The target is the excreted virulence factor EspC (type VII ESX diderm) from Haloechinothrix.

Target sequence: MGGYEAIIGEIRRRGEDAIDVGEATAKVELGEAAGGIAAAMPGSAETPGEAEQLSEHWEGVLRDLGRRVSSYGDDMVRAAERYEEEDEPAAENLRLHTPGPGGPV

Starting binder: MSVEEIFKAAKEHAKEQGDRMVEEIDEMFEDEDDDDEKDEALEAVREAADDFSEALDDVYEKISELLE

Predicted complex (target, then binder):
């Protein structure tokens, strides 16, 4: 019984980690240092814009990737929740009462 | 496109653009004696490229750890 519950808990934890990584991936900023390029190249009309466009392009690709990773993590969490609802033991409310009274929480 | 291919493509694209920016800087300062302005421009490109690569590496590392 403890091994089964530990497996479900690990699935939930991995799903939550995937959600967090996916959200971080979707929010990454790739162009924060590009502003110095415009100041250093005053005679260039197009190059600072090209640097910004490169950053925005790959931020878009990473945003899509991050959403997919988070969706995968959501699926894992929902699967774990279904197992917990179907097999939710009263022991969690009774501090792991079995195998004896006053067992740990 | 796989996750590894995405990050490789991003790094290659940034390197190609950085190389073109260095060539533009060389042309802009070709006939000038002021090496300080040229050096400042080259440093700005290098810093942007390094920051871009570091942000990509940080994200790739997190995703790689997730898959292990």
């Amino acid at each position: 019984m403890g091994g089964y519950e530990a497996i479900i808990g690990e699935i939930r934890r991995r799903g939550e980690d995937a959600i967090d990584v996916g959200e971080a991936t979707a929010k990454v900023e790739l162009g924060e240092a590009a502003g110095g390029i415009a100041a250093a190249m005053p005679g260039s009309a197009e190059t600072p814009g090209e640097a910004e466009q490169l950053s925005e392009h790959w931020e878009g690709v990473l945003r899509d990737l991050g959403r997919r990773v988070s969706s995968y993590g959501d699926d894992m969490v929902r699967a774990a929740e279904r197992y917990e609802e179907e097999d939710e033991p009263a022991a969690e409310n009774l501090r792991l009462h079995t195998p004896g009274p006053g067992g740990p929480v | 496109m796989s996750v590894e291919e995405i990050f490789k493509a991003a790094k290659e694209h940034a390197k190609e653009q950085g190389d073109r920016m260095v060539e533009e800087i060389d042309e802009m300062f070709e006939d000038e004696d002021d090496d300080d302005e040229k050096d400042e421009a080259l440093e700005a490109v290098r810093e942007a490229a390094d920051d871009f690569s570091e942000a990509l590496d940080d994200v790739y590392e997190k995703i790689s750890e997730l898959l292990e």

All structures and binding effects below, however plausible, are computed rather than measured.

## Step 1: A41L and D51E

For binding to the target, A41L with D51E is predicted to be very harmful. In the starting binder's second helix, A41 grazes target A40 and M41, and D51 rests against target A33. The variant cannot be placed reliably. Leucine may crowd position 41, but the two effects are inseparable. The starting design remains the current lead.

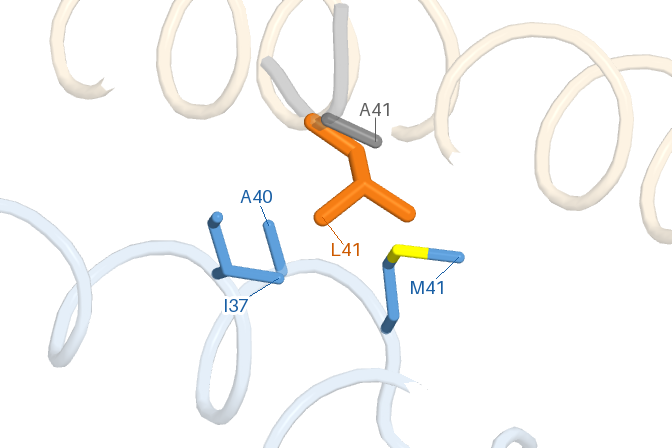
A41L overlaid on the earlier pose near target I37, A40 and M41, with the old side chain gray, the new one orange and target residues blue. Each close-up shows one of several predicted models, with close polar atoms joined by dashes; the description keeps to bonds found in a majority of the models.

## Step 2: M21Q and L66V

Affinity annotation (M21Q, L66V): a predicted improvement over the current lead. In the first helix, M21 touches target I37, T47 and A51, while the polar Q21 keeps only T47. Near the binder's C-terminus, V66 retains leucine's contacts with target D17, A18 and V21 but loses a backbone hydrogen bond to target R14. Binder F7 and L67 gain target L65 and Y72, respectively, so the helices may seat better overall. Both substitutions are carried forward.

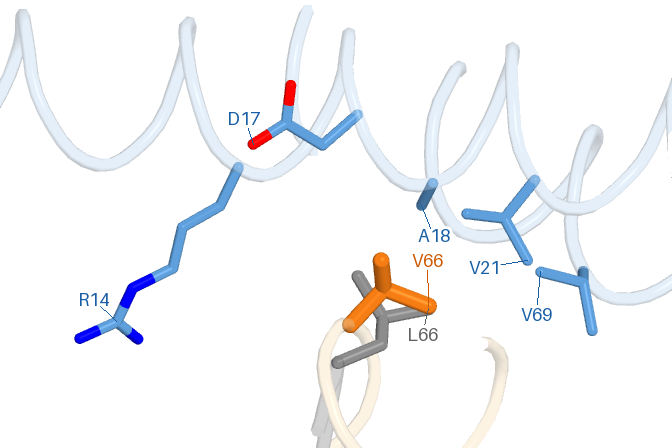
L66V beside target R14, D17, A18, V21 and V69.

## Step 3: D51M

The D51M variant is expected to bind about as well as the current lead. Binder D51 now has no lasting target contact, whereas methionine reaches target E32 and A33. That extra contact brings no evident benefit, suggesting a peripheral position. D51 stays.

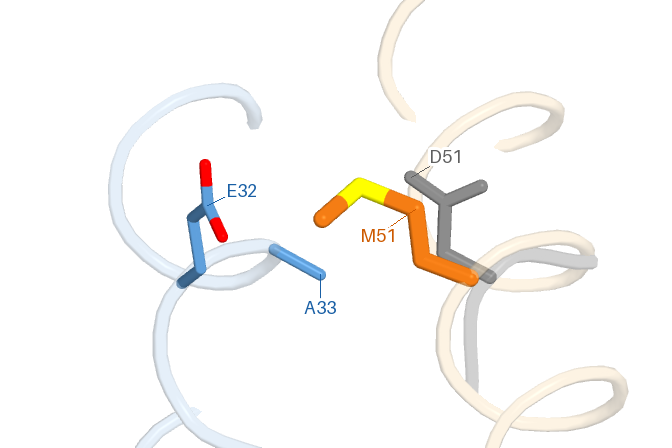
D51M beside target E32 and A33.

## Step 4: E24Q and F52R

For modelled binding, E24Q with F52R is a major setback. Binder E24 lies against target M41 and hydrogen-bonds to S44 and T47; glutamine holds none of these. Binder F52 sits among target L30, L54 and W58, while arginine keeps only L30. A charge probably suits this hydrophobic patch poorly, though either loss could explain the result. Neither substitution is kept.

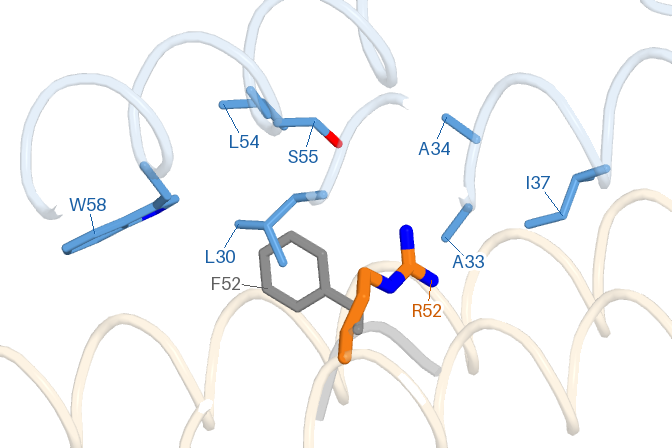
F52R among target L30, A33, A34, I37, L54, S55 and W58.

## Step 5: A48S

Affinity annotation (A48S): no predicted departure from the current lead. Binder A48 contacts target A33 and I37. Serine, still small, keeps I37 and hydrogen-bonds to the A33 backbone. Losses elsewhere, including the salt bridge from binder R20 to target E50, may offset that bond. A48 stays.

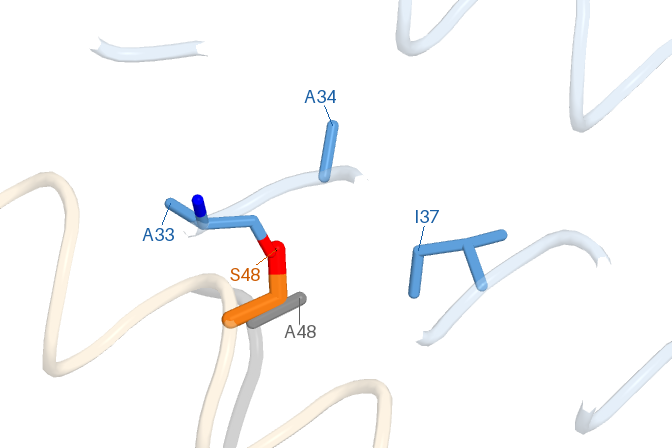
A48S beside target A33, A34 and I37.

## Step 6: Q21D and L67N

The Q21D/L67N variant is predicted to bind far less avidly than the current lead. Binder Q21 normally meets target T47, and binder L67 meets target Y72; the variant has no dependable binding arrangement. Aspartate could repel the nearby target E50, and asparagine removes hydrophobic surface facing the tyrosine. Both are discarded.

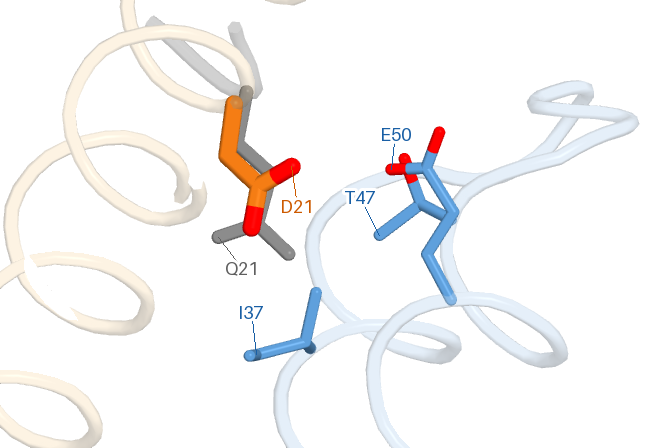
Q21D overlaid on the earlier pose near target I37, T47 and E50.

## Step 7: A10S and E24L

For binding to the target, A10S with E24L is computed to be severely harmful. Binder A10 lies against target W58, where a hydroxyl may be unwelcome. Leucine cannot reproduce the side-chain hydrogen bonds from binder E24 to target S44 and T47. The variant's placement is too uncertain to test either explanation, and the lead is unchanged.

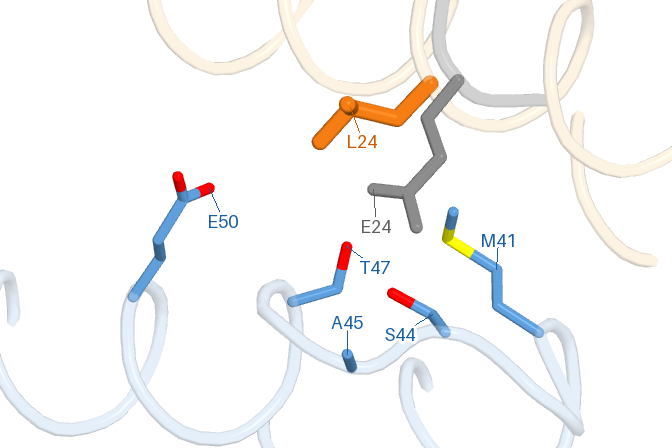
E24L overlaid on the earlier pose near target M41, S44, A45, T47 and E50.

## Step 8: A10D and V45Y

Affinity annotation (A10D, V45Y): a steep predicted decline from the current lead. Aspartate would put a charge where binder A10 meets target W58, and tyrosine adds a large ring where binder V45 only brushes target M41. Either could disrupt the fit, but no trustworthy complex emerges. Neither is kept.

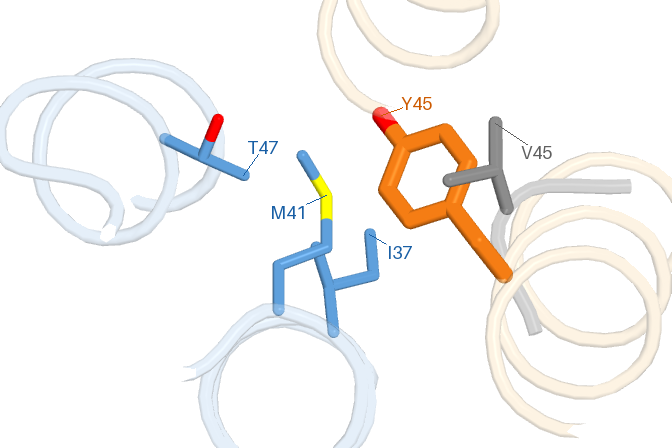
V45Y overlaid on the earlier pose near target I37, M41 and T47.

## Step 9: A14G and R20Y

The A14G/R20Y variant is expected to bind much like the current lead. Binder position 14 has only marginal contact either way, with target L54 before and I37 and L54 after. Y20 merely skims target E50, giving up arginine's salt bridge, and binder E24 loses its hydrogen bonds. New contacts from binder V45, A48 and F52 may compensate. The lead stands.

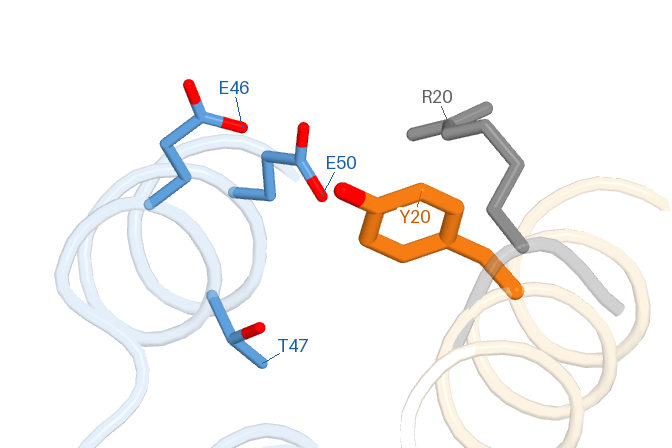
R20Y beside target E46, T47 and E50.

## Step 10: E24Y and K62V

For predicted binding, E24Y with K62V is strongly detrimental. Binder Y24 touches target S44 and hydrogen-bonds to E46, abandoning glutamate's M41 contact and its bonds to S44 and T47. Binder V62 touches target V21 just as lysine does. The visible disruption is mainly at position 24, although the pairing leaves the cause open. Both are dropped.

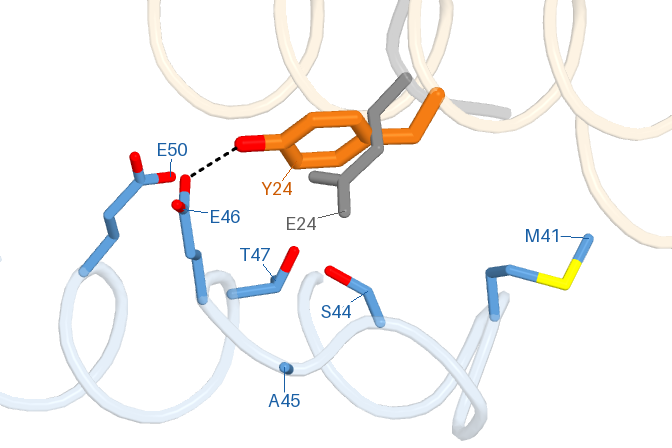
E24Y among target M41, S44, A45, E46, T47 and E50.

## Step 11: R20F

Affinity annotation (R20F): a large computed decline from the current lead. Phenylalanine cannot form the salt bridge from binder R20 to target E50, and the variant finds no convincing position on the target. Yet tyrosine, alongside A14G, loses the same bridge without penalty, so that loss alone does not explain the result. R20 stays.

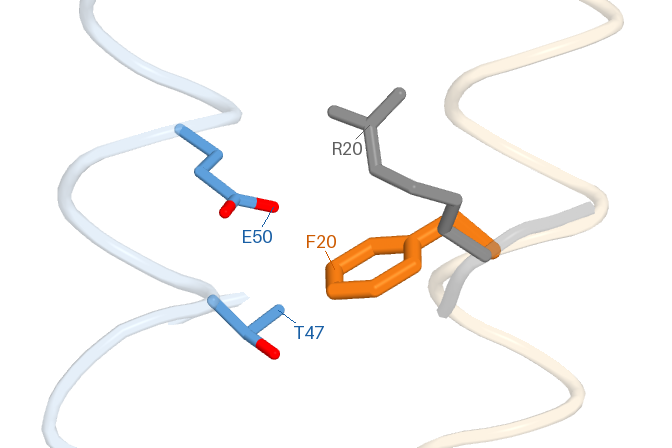
R20F overlaid on the earlier pose near target T47 and E50.

## Step 12: Q17L

The Q17L variant is predicted to bind more avidly than the current lead. Binder Q17 touches target E50 and L54 and hydrogen-bonds to the E50 backbone. Leucine gives up that bond and lies against target I37, E50 and A51. Binder Q21 also gains hydrogen bonds to the backbone of target I37 and A38, although binder H13 and F52 lose packing against target W58. A nonpolar side chain appears to suit this largely hydrophobic site. Q17L joins the lead.

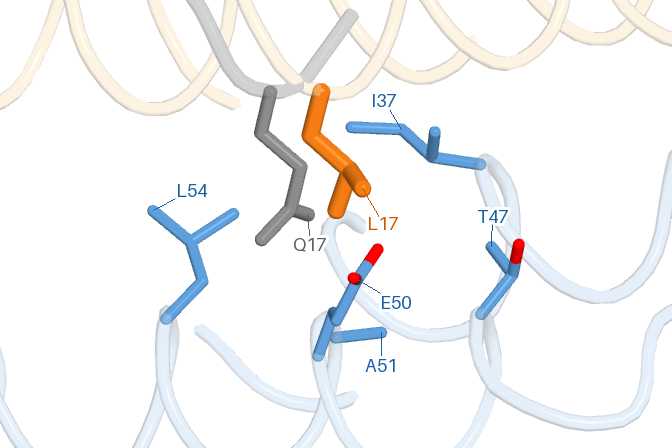
Q17L among target I37, T47, E50, A51 and L54.

## Step 13: E68D

For binding to the target, E68D is predicted to be inconsequential. The binder's terminal E68 forms a salt bridge with target R14, while the shorter aspartate engages it through a backbone hydrogen bond. Either link seems adequate here. E68 stays.

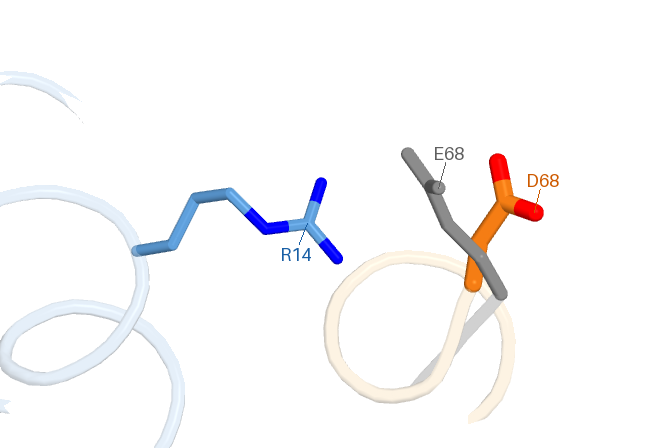
E68D beside target R14.

## Step 14: L17M and E68F

Affinity annotation (L17M, E68F): a predicted decline from the current lead. Binder M17 preserves leucine's contacts with target I37, E50 and A51 and adds L54. Binder F68 loses the salt bridge to target R14 and gains nothing stable. That loss may be responsible, though methionine's greater flexibility could also cost something. Neither is adopted.

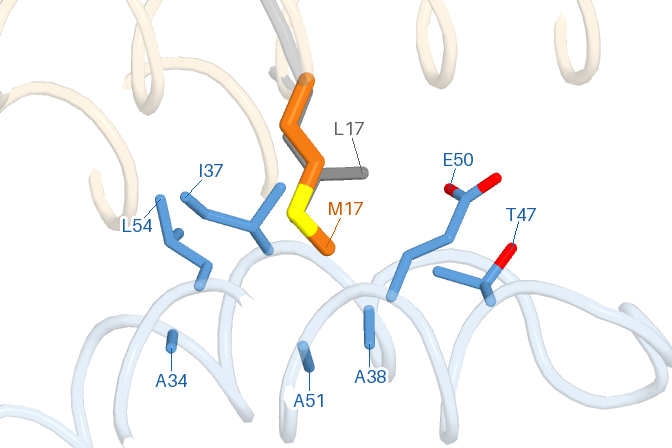
L17M among target A34, I37, A38, T47, E50, A51 and L54.

## Step 15: A10F and I63L

The A10F/I63L variant is expected to bind much less avidly than the current lead. Binder F10 extends beyond alanine's partner, target W58, to L30 and L54. Binder L63 trades isoleucine's partners, target T25 and L65, for V21 and V69. Meanwhile, binder F7 loses target L65 and binder L17 loses target I37. The added bulk may displace the first helix, but neither substitution is tested alone. The lead is unchanged.

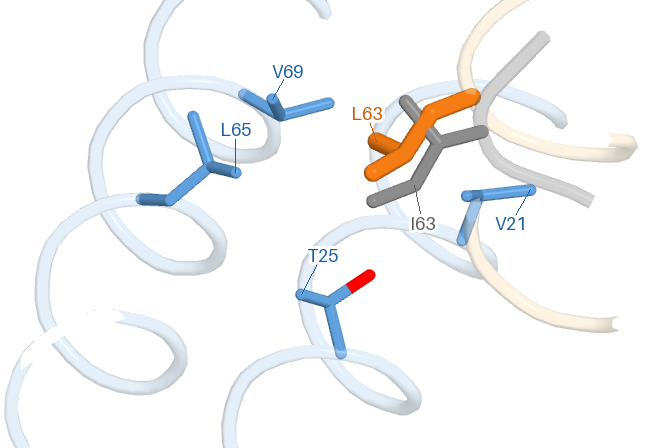
I63L beside target V21, T25, L65 and V69.

## Step 16: A41L and A48L

For modelled binding, A41L with A48L is highly damaging. Binder A41 is just within reach of target A40, and binder A48 nestles against target G36 and I37. With both enlarged, the complex cannot be modelled with confidence. Closely apposed helices plausibly leave room for alanine or serine at 48 but not leucine; A41L, also present in step 1, is equally suspect. Both alanines stay.

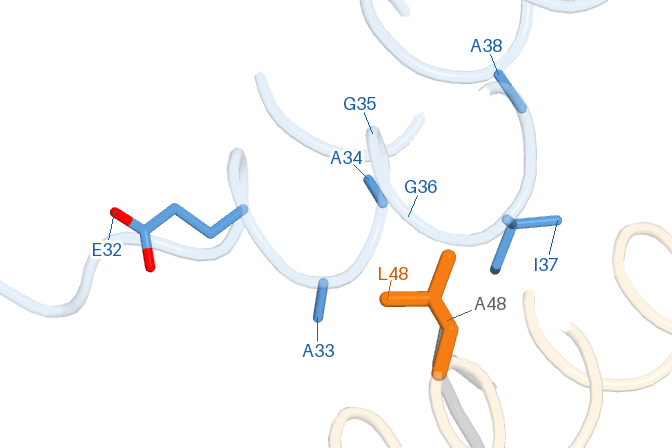
A48L overlaid on the earlier pose near target residues E32 through A38.

## Step 17: L17R and V45T

Affinity annotation (L17R, V45T): a sharp predicted decline from the current lead. Binder R17 makes a salt bridge with target E50 but loses leucine's contacts with I37 and A51. Binder T45 loses valine's contact with target A40. The new charge pair apparently cannot replace the hydrophobic packing surrendered across the two sites. Neither is kept.

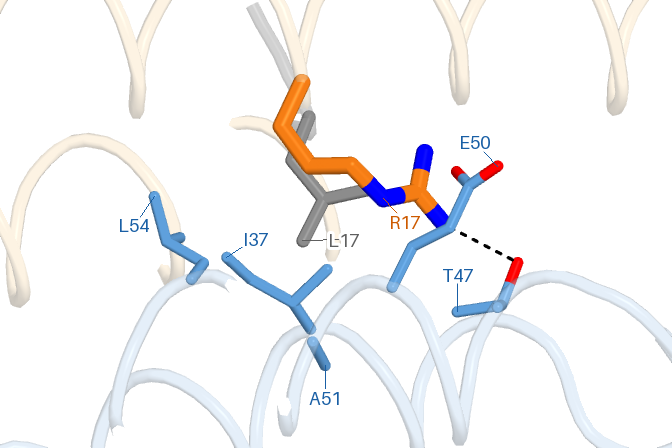
L17R among target I37, T47, E50, A51 and L54.

## Step 18: E24R and E65K

The E24R/E65K variant is predicted to bind more avidly than the current lead. In the lead, binder E24 touches target M41 and hydrogen-bonds to S44. Arginine keeps M41, reaches E46, hydrogen-bonds to T47 and forms a salt bridge with E50. Binder position 65 has no persistent contact before or after. R24 is the likelier contributor, although both substitutions make the binder less negative toward an acidic target. Both are carried forward.

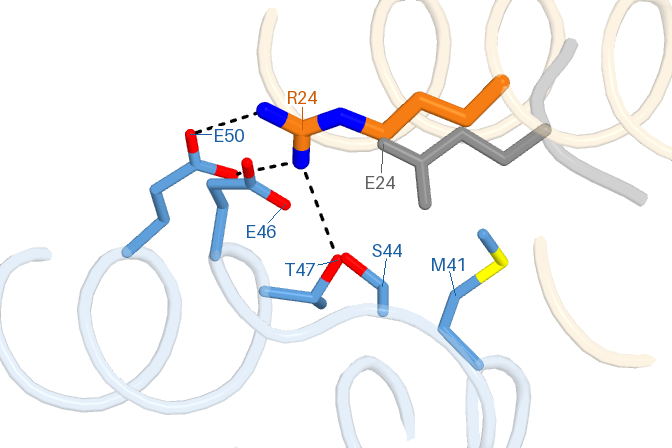
E24R among target M41, S44, E46, T47 and E50.

## Step 19: F7W and A49E

For binding to the target, F7W with A49E is computed to be harmful. Binder F7 rests on target L62 and L65, whereas the larger tryptophan holds neither. Binder E49 makes fuller contact with target I37 than alanine does, but brings a charge toward a nonpolar side chain. Either could contribute, and both are dropped.

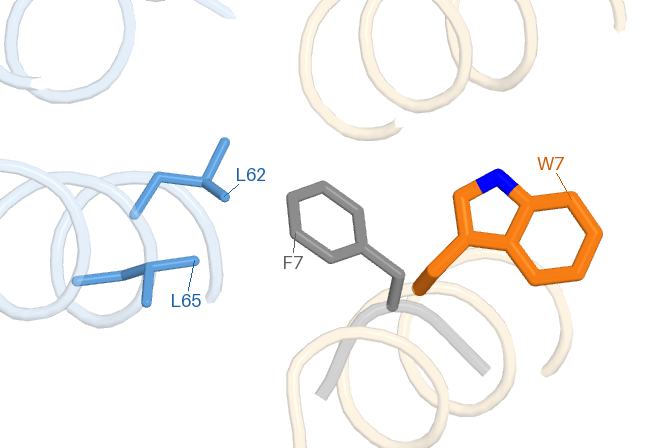
F7W beside target L62 and L65.

## The resulting design

The best design overall comes from step 18 and carries Q17L, M21Q, E24R, E65K and L66V. Its interface is confidently modelled, and its predicted binding is far better than that of the starting design.

Final binder: MSVEEIFKAAKEHAKELGDRQVERIDEMFEDEDDDDEKDEALEAVREAADDFSEALDDVYEKISKVLE

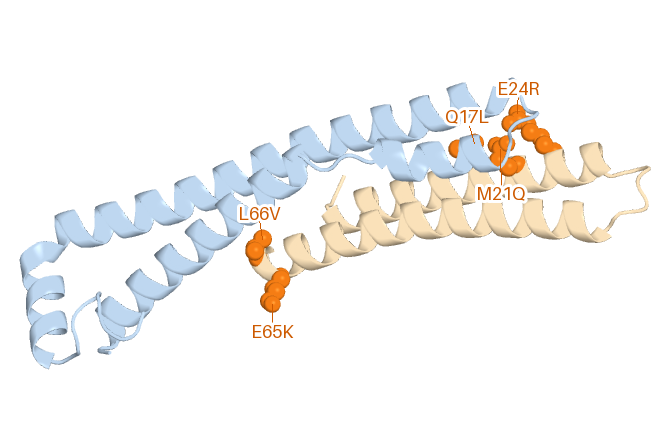
The whole final complex, with the target pale blue, the binder pale orange and side chains that differ from the start as orange spheres.

## What this target wants

The predictions favor hydrophobic side chains of well-matched size along both helices. Binder F7 covers target L62 and L65, while binder A10 and H13 meet target W58. Binder L17, the only improvement isolated by a single substitution, lies against target I37, E50 and L54, and binder F52 against target L30, A33, A34 and L54. Toward the C-terminus, binder I63, V66 and L67 cover the patch around target V21, T25, L65 and Y72.

Around target T47 and E50, the models favor long polar or positive side chains: binder R20, Q21 and R24. At binder position 68, either acidic residue maintains a link to target R14.

The predictions argue against bulk at binder positions 7, 10, 41, 45 and 48, polar replacements at 10, 45 and 67, arginine at 17 or 52, phenylalanine at 20, aspartate at 21, and glutamine, leucine or tyrosine at 24. Apart from R20F, these warnings come from paired substitutions and remain provisional. Extra contacts alone, as D51M shows, need not improve predicted binding.